# Tuning a minibinder against a hotdog-fold protein

The target is a HotDog ACOT-type domain-containing protein from a Myxococcales bacterium, and the sequence used here may be just one domain of it.

Target sequence: MDDVLKSLLKQGFERCHRHIIMYPDLNAQGRLFGGRLLEWIDIAVAGFVFDRTGTRDIVTVRFGEVIFEAPGEVNDVAEIWCRLMRIGGSSIQVEARVMVDPGADKRRHLICRSDVTFVHIGSDGRSTPWTEKMRQRALEVRS

The binding site centres on the target strand from Ile58 to Phe63, which continues into a loop reaching Phe68. Around it lie a helix bearing Leu38 and Glu39, a strand bearing Val119, and a loop from Ile121 to Ser127. The binder is a 73-residue protein with three helices.

Starting binder: SEEARRFRRSYRRLQRKFLRWLFSKGKNNFSSEEIAKLQKEYFLKYAKEEFKDFPDFDPKKFYDDLFDAVYGD

Modelled complex:
């Protein structure tokens, strides 16, 4: 097992998404477009939260610091790894790490870190507390 | 509910437009404070159009509610 992969799993990260980087995903400078990558992160973290809470009734409110550590290249696979950071009264914060899998037995490397905070909303679009079931499900030990 | 789904769809569309705009200027790294400031400005400027199908929607009140849920009490 890749030592980077083993470390992520030991830290409690879960791989939530994989995308092949393709030419339409690049910016004018030929690098993976940051807006595209953050869309991928948002979608992956939403899926993680859907699974952990059992609800679709969330909206993205906050992005943490976005730091691009390295470029992704065309035909690399971007992997979104997620870990629960915190659950508040109506909010949930998830850490995201974007790895690139270059294939051909080359090592994975980190290209971006961020975190995303979602808010639970009621039918009127206003923030609403997590139910006890949702909170307990999200805090459930996964091993 | 169907109305809640339509609301979330409008919100996600606005958020996606914001992210594309944020990175369209060539800058790649942002602090959380920069993102929050620019997101608030973008949301308040464009939310009325994006949520035009919700006639009682107040963008500032809605935005403040969400941010109170994240940052304070």
């Amino acid at each position: 097992m890749d030592d980077v992969l083993k470390s992520l799993l030991k830290q409690g990260f879960e791989r939530c998404h994989r995308h092949i980087i393709m030419y339409p995903d690049l910016n004018a400078q030929g690098r993976l477009f940051g807006g595209r990558l953050l869309e991928w992160i948002d979608i992956a973290v939403a899926g993680f939260v859907f699974d952990r809470t059992g609800t679709r009734d969330i909206v993205t409110v906050r992005f943490g610091e976005v730091i691009f550590e390295a470029p992704g290249e065309v035909n690399d696979v971007a992997e979104i790894w997620c870990r629960l950071m915190r659950i508040g009264g109506s909010s949930i914060q998830v850490e995201a790490r974007v790895m690139v899998d270059p294939g051909a037995d080359k090592r994975r490397h980190l290209i971006c870190r961020s975190d995303v905070t979602f808010v639970h909303i009621g039918s009127d679009g206003r923030s609403t507390p997590w139910t006890e079931k949702m909170r307990q499900r999200a805090l459930e030990v996964r091993s | 509910s169907e109305e809640a789904r339509r609301f979330r769809r409008s919100y996600r569309r606005l958020q996606r437009k914001f992210l594309r705009w944020l990175f369209s200027k060539g800058k790649n790294n942002f602090s959380s404070e920069e993102i929050a400031k620019l997101q608030k400005e973008y949301f308040l400027k464009y939310a009325k159009e994006e949520f035009k199908d919700f006639p009682d929607f107040d963008p500032k009140k809605f935005y403040d509610d969400l941010f109170d849920a994240v940052y304070g009490d």

All structures and changes in binding described here come from prediction, not measurement. Each round applies several substitutions to the working design, the best one so far, so explanations involving any single residue are inferences. Residues belong to the binder unless identified as the target's.

## Round 1: Tyr11Ser/Asn29Leu/Phe62His

Tyr11Ser/Asn29Leu/Phe62His is predicted to be damaging. In helix 1, Tyr11 lies against target Val59 and Thr60 and hydrogen-bonds to the latter's backbone, whereas the short serine keeps only Val59. Loop residue 29 trades a hydrogen bond to the backbone of target Phe68 for contact with target Ile67, and His62 in helix 3 loosens its hold on target Gly125. These losses may add up, and the starting binder remains the working design.

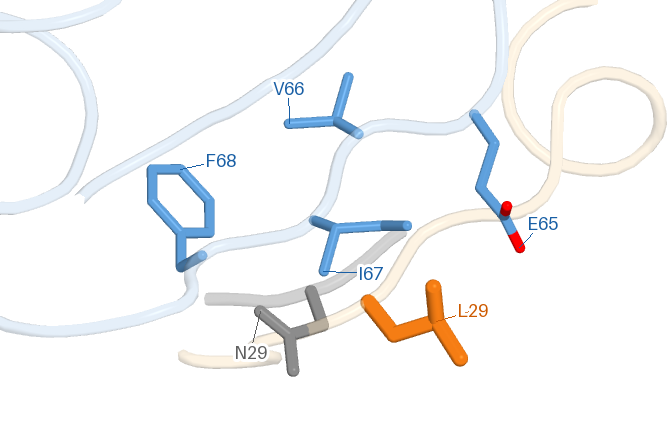
Asn29Leu beside target Glu65 to Phe68, with the old side chain gray, the new one orange and target residues blue. Here and below, any dashes link polar atoms that lie close in one sampled model; the text follows the consensus of the predictions, so the two can differ.

## Round 2: Tyr11Trp/Phe23Ala/Asn29Lys

Tyr11Trp/Phe23Ala/Asn29Lys is predicted to be tolerated, with no clear gain, and is not kept. Tryptophan preserves the hydrogen bond to target Thr60, and Lys29 forms a salt bridge with target Glu65. Phe23, late in helix 1, covers target Phe33, Gly34, Gly35, Leu38 and Phe68, while alanine reaches only Gly34. Either the ring contributes less than its footprint suggests, or new contacts with target Phe68 from Asn28 and Phe30 compensate.

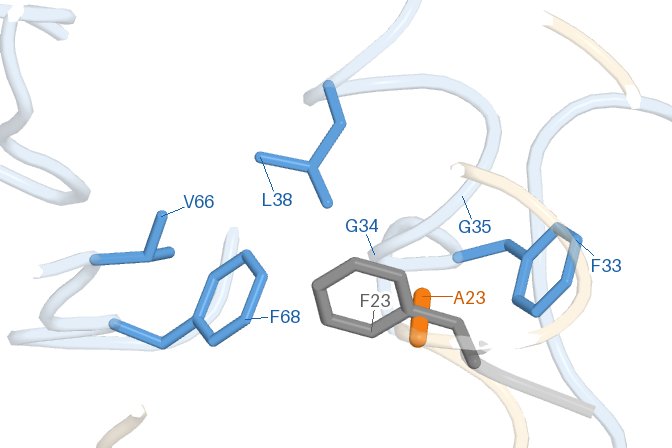
Phe23Ala near target Phe33, Gly34, Leu38 and Phe68.

## Round 3: Phe7Met/Leu19Pro/Ser32Tyr

The prediction for Phe7Met/Leu19Pro/Ser32Tyr is damaging, so it is dropped. Met7 loses contact with target Gly125. In helix 2, Tyr32 reaches target Asp115 but gives up serine's hydrogen bond to the backbone of target Phe63. Pro19 retains leucine's neighbours, yet proline cannot donate a backbone hydrogen bond and may strain helix 1.

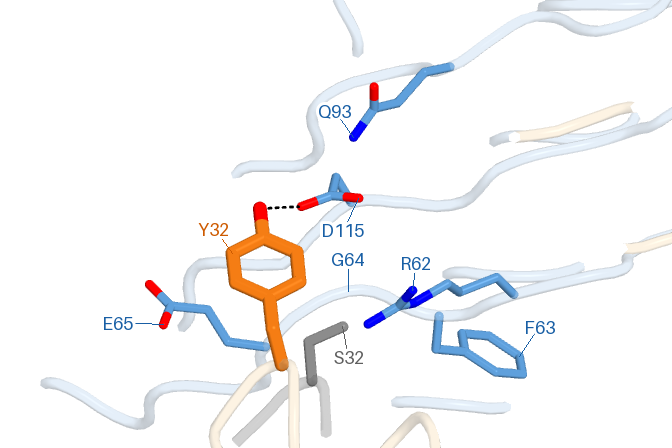
Ser32Tyr among target Arg62 to Glu65 and Asp115.

## Round 4: Ile35Val/Asp65Asn/Ala69Ser

Though conservative, Ile35Val/Asp65Asn/Ala69Ser is predicted to be damaging and is set aside. Asn65 keeps aspartate's hydrogen bonds to target Ser127. However, shortening Ile35 in helix 2 loses target Val66, and polar Ser69 in helix 3 only grazes target Val119, where alanine sat snugly. Poorer hydrophobic packing is a plausible cause.

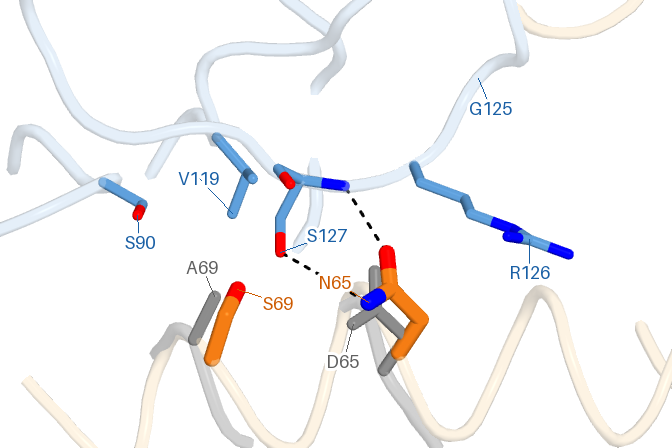
Asp65Asn and Ala69Ser near target Val119, Arg126 and Ser127.

## Round 5: Ser31Pro/Ser32Ala/Phe67His/Tyr71Phe

Ser31Pro/Ser32Ala/Phe67His/Tyr71Phe is predicted to be damaging and is discarded. Removing the hydroxyls of Ser32 and Tyr71 eliminates both of their hydrogen bonds to target Arg62, along with the serine's bond to target Phe63. His67 also sets a more polar ring against target Val61, while position 31 stays peripheral. The missing hydrogen bonds may account for the decline.

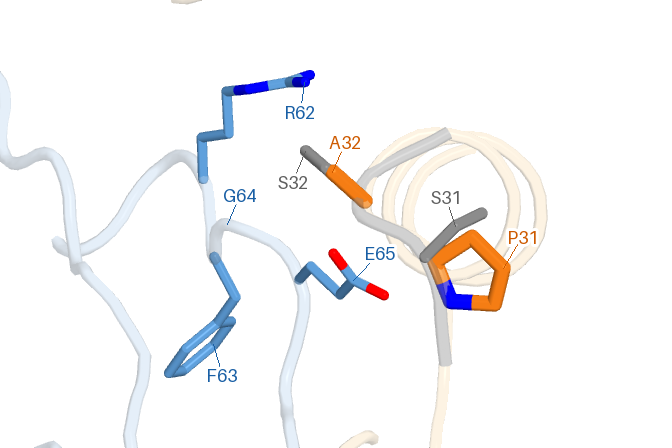
Ser32Ala and Ser31Pro beside target Arg62 to Glu65.

## Round 6: Tyr11Trp/Arg12His/Phe23Gly

Tyr11Trp/Arg12His/Phe23Gly is predicted to be neutral, leaving the working design unchanged. Trp11 again bonds to target Thr60, and His12 makes only glancing contact. Gly23 surrenders the ring's packing, but nearby Leu19, Leu22 and Ser24 now meet target Asp42, Leu38 and Phe33, respectively. Removing bulk may let helix 1 settle closer.

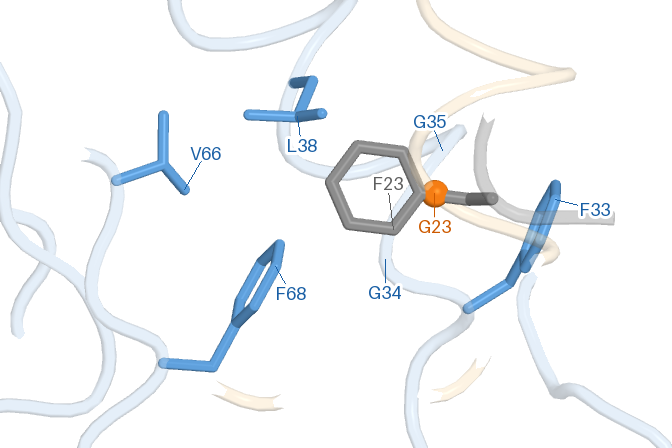
Phe23Gly facing target Phe33 to Gly35 and Leu38.

## Round 7: Gln15Phe/Asn28Lys/Pro55Gly/Leu66Ile

Severe damage is predicted for Gln15Phe/Asn28Lys/Pro55Gly/Leu66Ile, which is rejected. Leu66 in helix 3 spans target Val59, Val61 and Val119, but isoleucine, branching nearer the backbone, reaches only Val61. Shape therefore seems to matter as well as hydrophobicity. Phe15 replaces a hydrogen bond to target Thr60 with bulky packing, while loop positions 28 and 55 have little or no target contact.

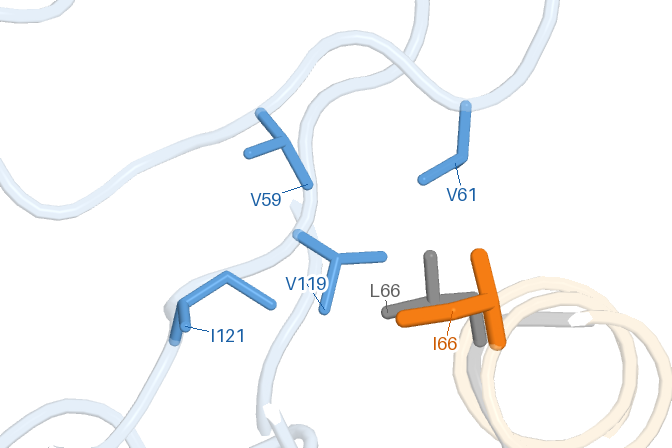
Leu66Ile over target Val59, Val61 and Val119.

## Round 8: Gln15Leu/Asn29Arg/Ile35Ala

Gln15Leu/Asn29Arg/Ile35Ala is predicted to be damaging and goes no further. Leu15 touches target Thr60 without hydrogen bonding, and Arg29 exchanges its bond to target Phe68 for a salt bridge with target Glu65. Ala35 largely withdraws from target Phe63 and Val66, again suggesting that this position needs isoleucine's reach.

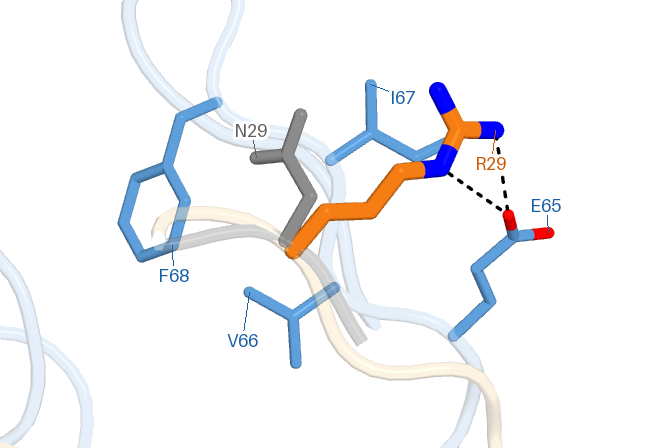
Asn29Arg alongside target Glu65 to Phe68.

## Round 9: Tyr11Lys/Ser24Ala/Ser31Asp

Tyr11Lys/Ser24Ala/Ser31Asp is predicted to be damaging and is not adopted. Lys11 keeps the same main contacts that tryptophan did, so contacts alone explain little. A flexible, charged chain may cover target Val59 less well than a ring. Positions 24 and 31 remain marginal, although Asp31 brings negative charge near target Glu65.

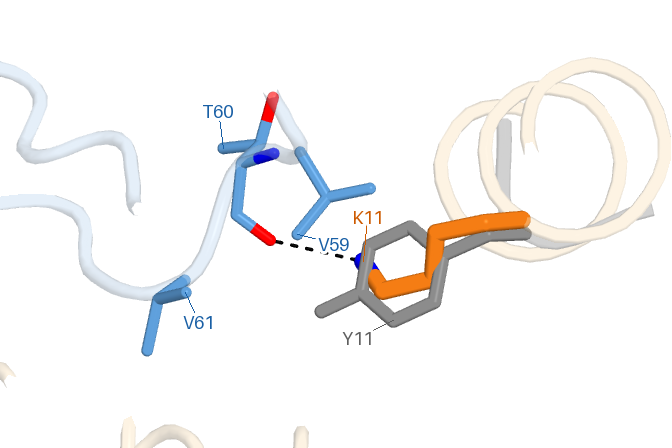
Tyr11Lys against target Val59, Thr60 and Val61.

## Round 10: Phe23Leu/Ser24Glu/Phe30Val/Leu66Ala

Phe23Leu/Ser24Glu/Phe30Val/Leu66Ala is predicted to be severely damaging and is dropped. Leu23 shifts toward target Arg36, Glu24 has no steady contact, and Val30 retains the backbone pairing with target Val66. Ala66 loses target Val59 and Val119, just as isoleucine did, making it a leading suspect.

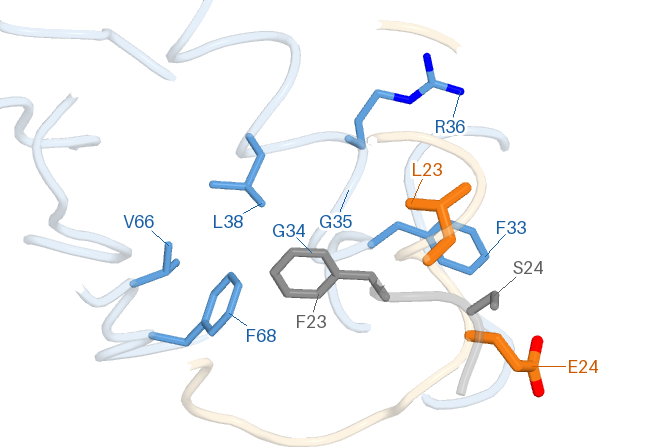
Phe23Leu and Ser24Glu near target Phe33 to Arg36 and Leu38.

## Round 11: Phe30Tyr/Gln39His/Ala69Ser

Phe30Tyr/Gln39His/Ala69Ser yields a damaging prediction, so the working design stands. Tyr30 preserves the backbone pairing, but His39 in helix 2 loses glutamine's hydrogen bond to the backbone of target Val61. Ser69 again packs poorly against target Val119, and nearby Asp65 loses its bonds to target Ser127. Helix 3 may sit less securely.

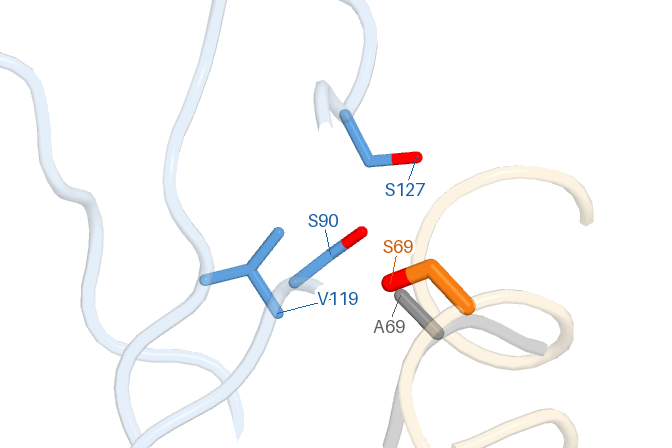
Ala69Ser near target Ser90, Val119 and Ser127.

## Round 12: Ala4Gly/Arg8Glu/Leu66Tyr/Phe67Pro

Ala4Gly/Arg8Glu/Leu66Tyr/Phe67Pro is predicted to be severely damaging and is discarded. Arg8 in helix 1 forms a salt bridge with target Asp57 and bonds to the backbone of target Arg56. Glutamate loses both and reverses the charge. Tyr66 loses target Val59, Pro67 leaves target Val61, and both glycine and proline can destabilize helices, so several causes are plausible.

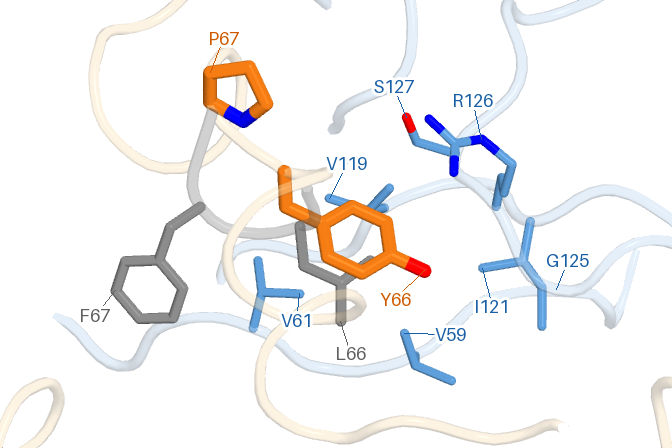
Leu66Tyr and Phe67Pro near target Val59, Val61 and Val119.

## Round 13: Phe23Gly/Phe57Tyr/Asp65Gln

Phe23Gly/Phe57Tyr/Asp65Gln is predicted to be advantageous and becomes the working design. The longer Gln65 keeps the hydrogen bonds to target Ser127, adds one to the backbone of target Gly125, and rests against target Arg126. Gly23 again gives up its packing while Leu19 reaches target Asp42. Loop residue Tyr57 has no steady target contact. Gln65 offers an appealing explanation, but no substitution was tested alone.

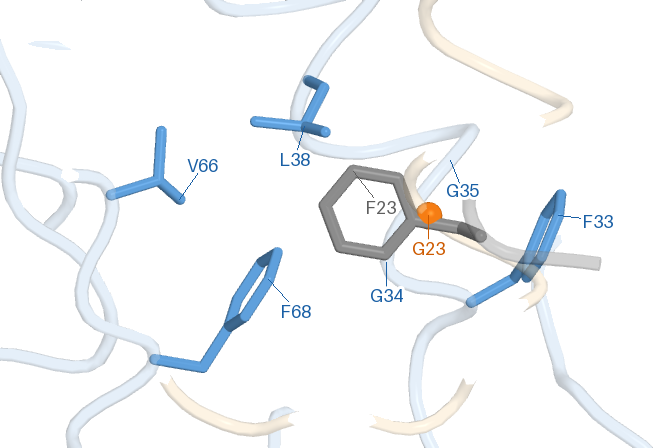
Phe23Gly beside target Phe33, Gly34, Gly35 and Leu38.

## Round 14: Arg8Met/Tyr11Lys/Lys27Arg

On this new background, Arg8Met/Tyr11Lys/Lys27Arg is predicted to be severely damaging and is rejected. Met8 touches target Asp57, Val59 and Ile121 but loses arginine's polar bonds. Lys11 keeps tyrosine's contacts without its ring, and Arg27 stays at the margin. Altering positions 8 and 11, a helical turn apart, may loosen this end of helix 1.

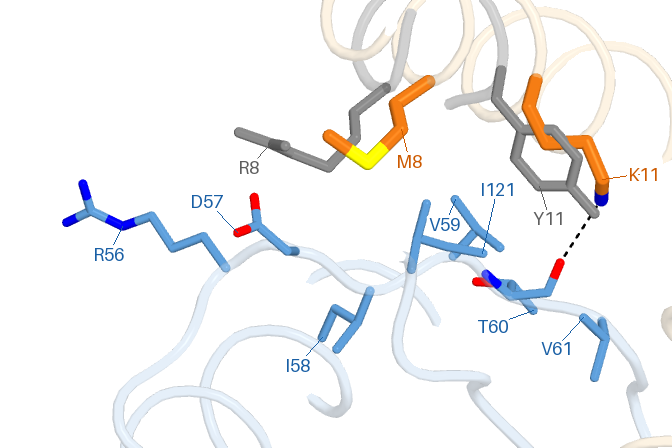
Arg8Met and Tyr11Lys along target Arg56 to Val61 and Ile121.

## Round 15: Ala4Leu/Gln15Met/Arg16Ser/Asn28Lys

Ala4Leu/Gln15Met/Arg16Ser/Asn28Lys is predicted to be advantageous, and all four substitutions enter the working design. Position 4 moves its contact from target Ser123 to Asp57, and Ser16 gains a hydrogen bond to target Glu39. Met15 still lies against target Thr60, where its flexible chain may fit better than phenylalanine or leucine. Lys28 keeps a backbone pairing with target Phe68. It also appeared in round 7, a reminder that a group's outcome does not judge each member.

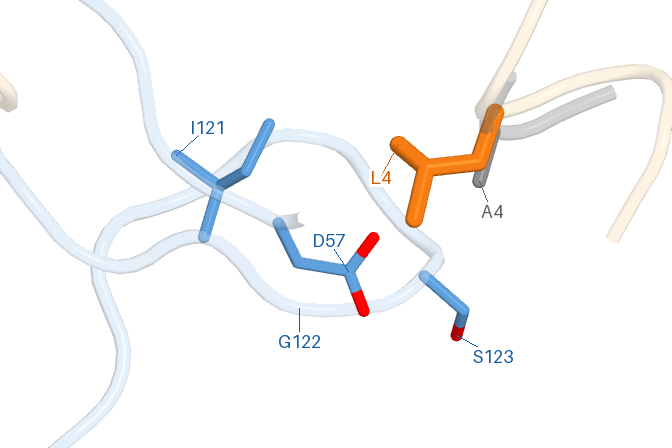
Ala4Leu between target Asp57 and Ile121 to Ser123.

## Round 16: Arg8Leu/Ser24Met/Lys28Thr/Gln39Met

Arg8Leu/Ser24Met/Lys28Thr/Gln39Met is predicted to be tolerated but, lacking a clear gain, is not retained. Leu8 loses the salt bridge to target Asp57, and Met39 swaps its bond to target Val61 for packing against target Phe63. Positions 24 and 28 keep their contacts. Arg12 picks up backbone bonds to target Arg56 and Ile58, perhaps compensating. The salt bridge thus appears dispensable in this setting.

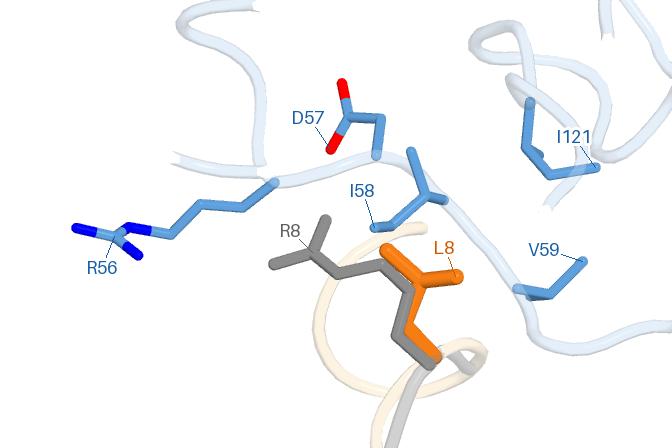
Arg8Leu near target Arg56 to Val59 and Ile121.

## Round 17: Phe7Met/Tyr11Ile/Phe62Asp

Phe7Met/Tyr11Ile/Phe62Asp is predicted to be damaging and is set aside. Met7 gains contact with target Asp124 and Gly125, and Asp62 trades ring packing on target Gly125 for a salt bridge with target Arg126. Ile11 keeps target Val59 but cannot hydrogen-bond to target Thr60. The new contacts apparently do not repay the removal of three aromatic side chains.

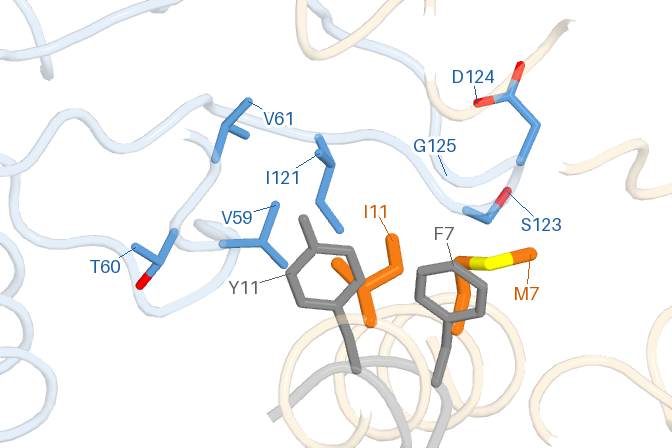
Tyr11Ile and Phe7Met near target Val59, Thr60, Asp124 and Gly125.

## Round 18: Tyr11Asn/Arg12Ser/Gln65Trp

The model finds Tyr11Asn/Arg12Ser/Gln65Trp damaging, and it is dropped. Asn11 keeps the bond to target Thr60 without a ring, and position 12 has no steady contact before or after. Trp65 lies against target Arg126 and Ser127 but loses glutamine's hydrogen bonds, suggesting that bulk is a poor replacement on this polar loop.

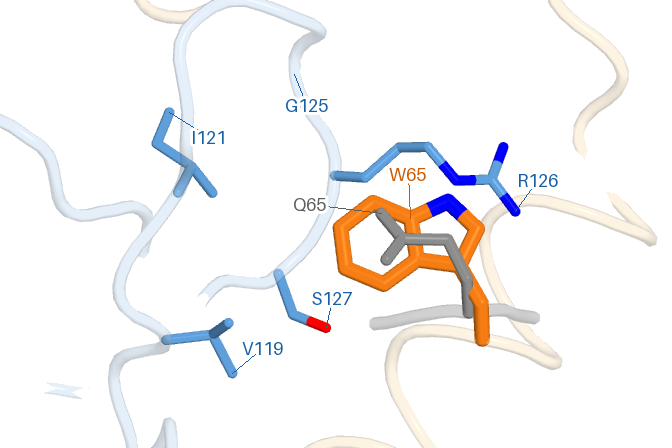
Gln65Trp beside target Gly125, Arg126 and Ser127.

## Round 19: Leu22Arg/Gly23Glu/Asn29Gln/Ala69Ile

Leu22Arg/Gly23Glu/Asn29Gln/Ala69Ile is predicted to be severely damaging and is rejected. The binder cannot be placed with confidence, so its new contacts are unknown. Previously, Leu22, Asn29 and Ala69 met target Leu38, Ile67 and Val119, respectively. Charges at 22 and 23 may suit the nonpolar surface poorly, and Ile69 may be too large.

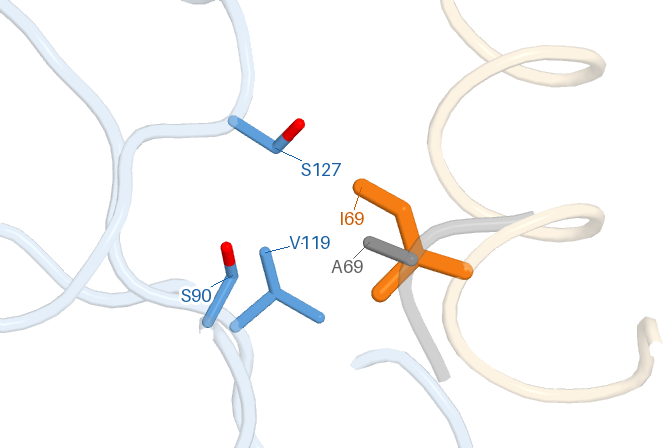
Ala69Ile with target Ser90, Val119 and Ser127.

## The resulting design

The best design comes from round 15 and carries Ala4Leu/Gln15Met/Arg16Ser/Phe23Gly/Asn28Lys/Phe57Tyr/Asp65Gln. It is predicted to bind better than the starting binder, with a confidently modelled interface.

Final binder: SEELRRFRRSYRRLMSKFLRWLGSKGKKNFSSEEIAKLQKEYFLKYAKEEFKDFPDYDPKKFYDQLFDAVYGD

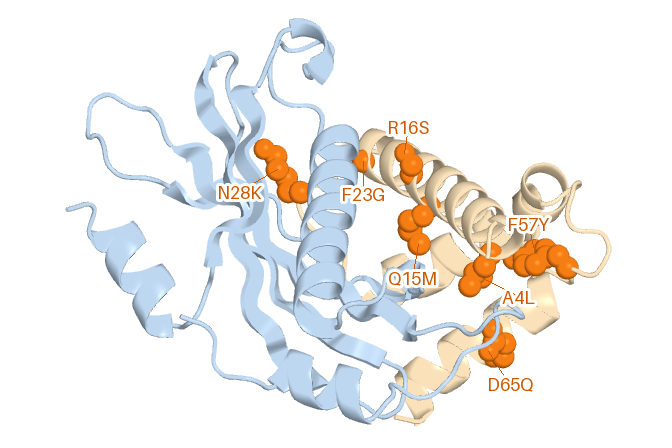
The final complex, with the target pale blue, the binder pale orange and side chains that differ from the start as orange spheres.

## What this target wants from a binder

The predictions favor closely fitted hydrophobic packing: Leu66 across target Val59, Val61 and Val119, Ile35 against target Phe63 and Val66, and a small Ala69 beside target Val119. Every round replacing Leu66 fares severely in the models. Position 11 appears to need an aromatic hydrogen-bond donor, tyrosine or tryptophan, for target Val59 and Thr60. Around target Leu38, the favored design pairs Leu19 and Leu22 with glycine at 23.

Polar partners complete the modelled interface: Ser32 and Tyr71 for target Arg62, Gln65 for target Ser127, and Ser16 and Arg20 for target Glu39. Residues 28 and 30 pair with the target through their backbones. Arg8 suits target Asp57, though it is replaceable in one setting.

The predictions argue against prolines within helices, charges at positions 11 or 22, and shrinking the central hydrophobic side chains. A new salt bridge does not by itself promise a gain. Because substitutions always came in groups, each of these preferences remains an inference.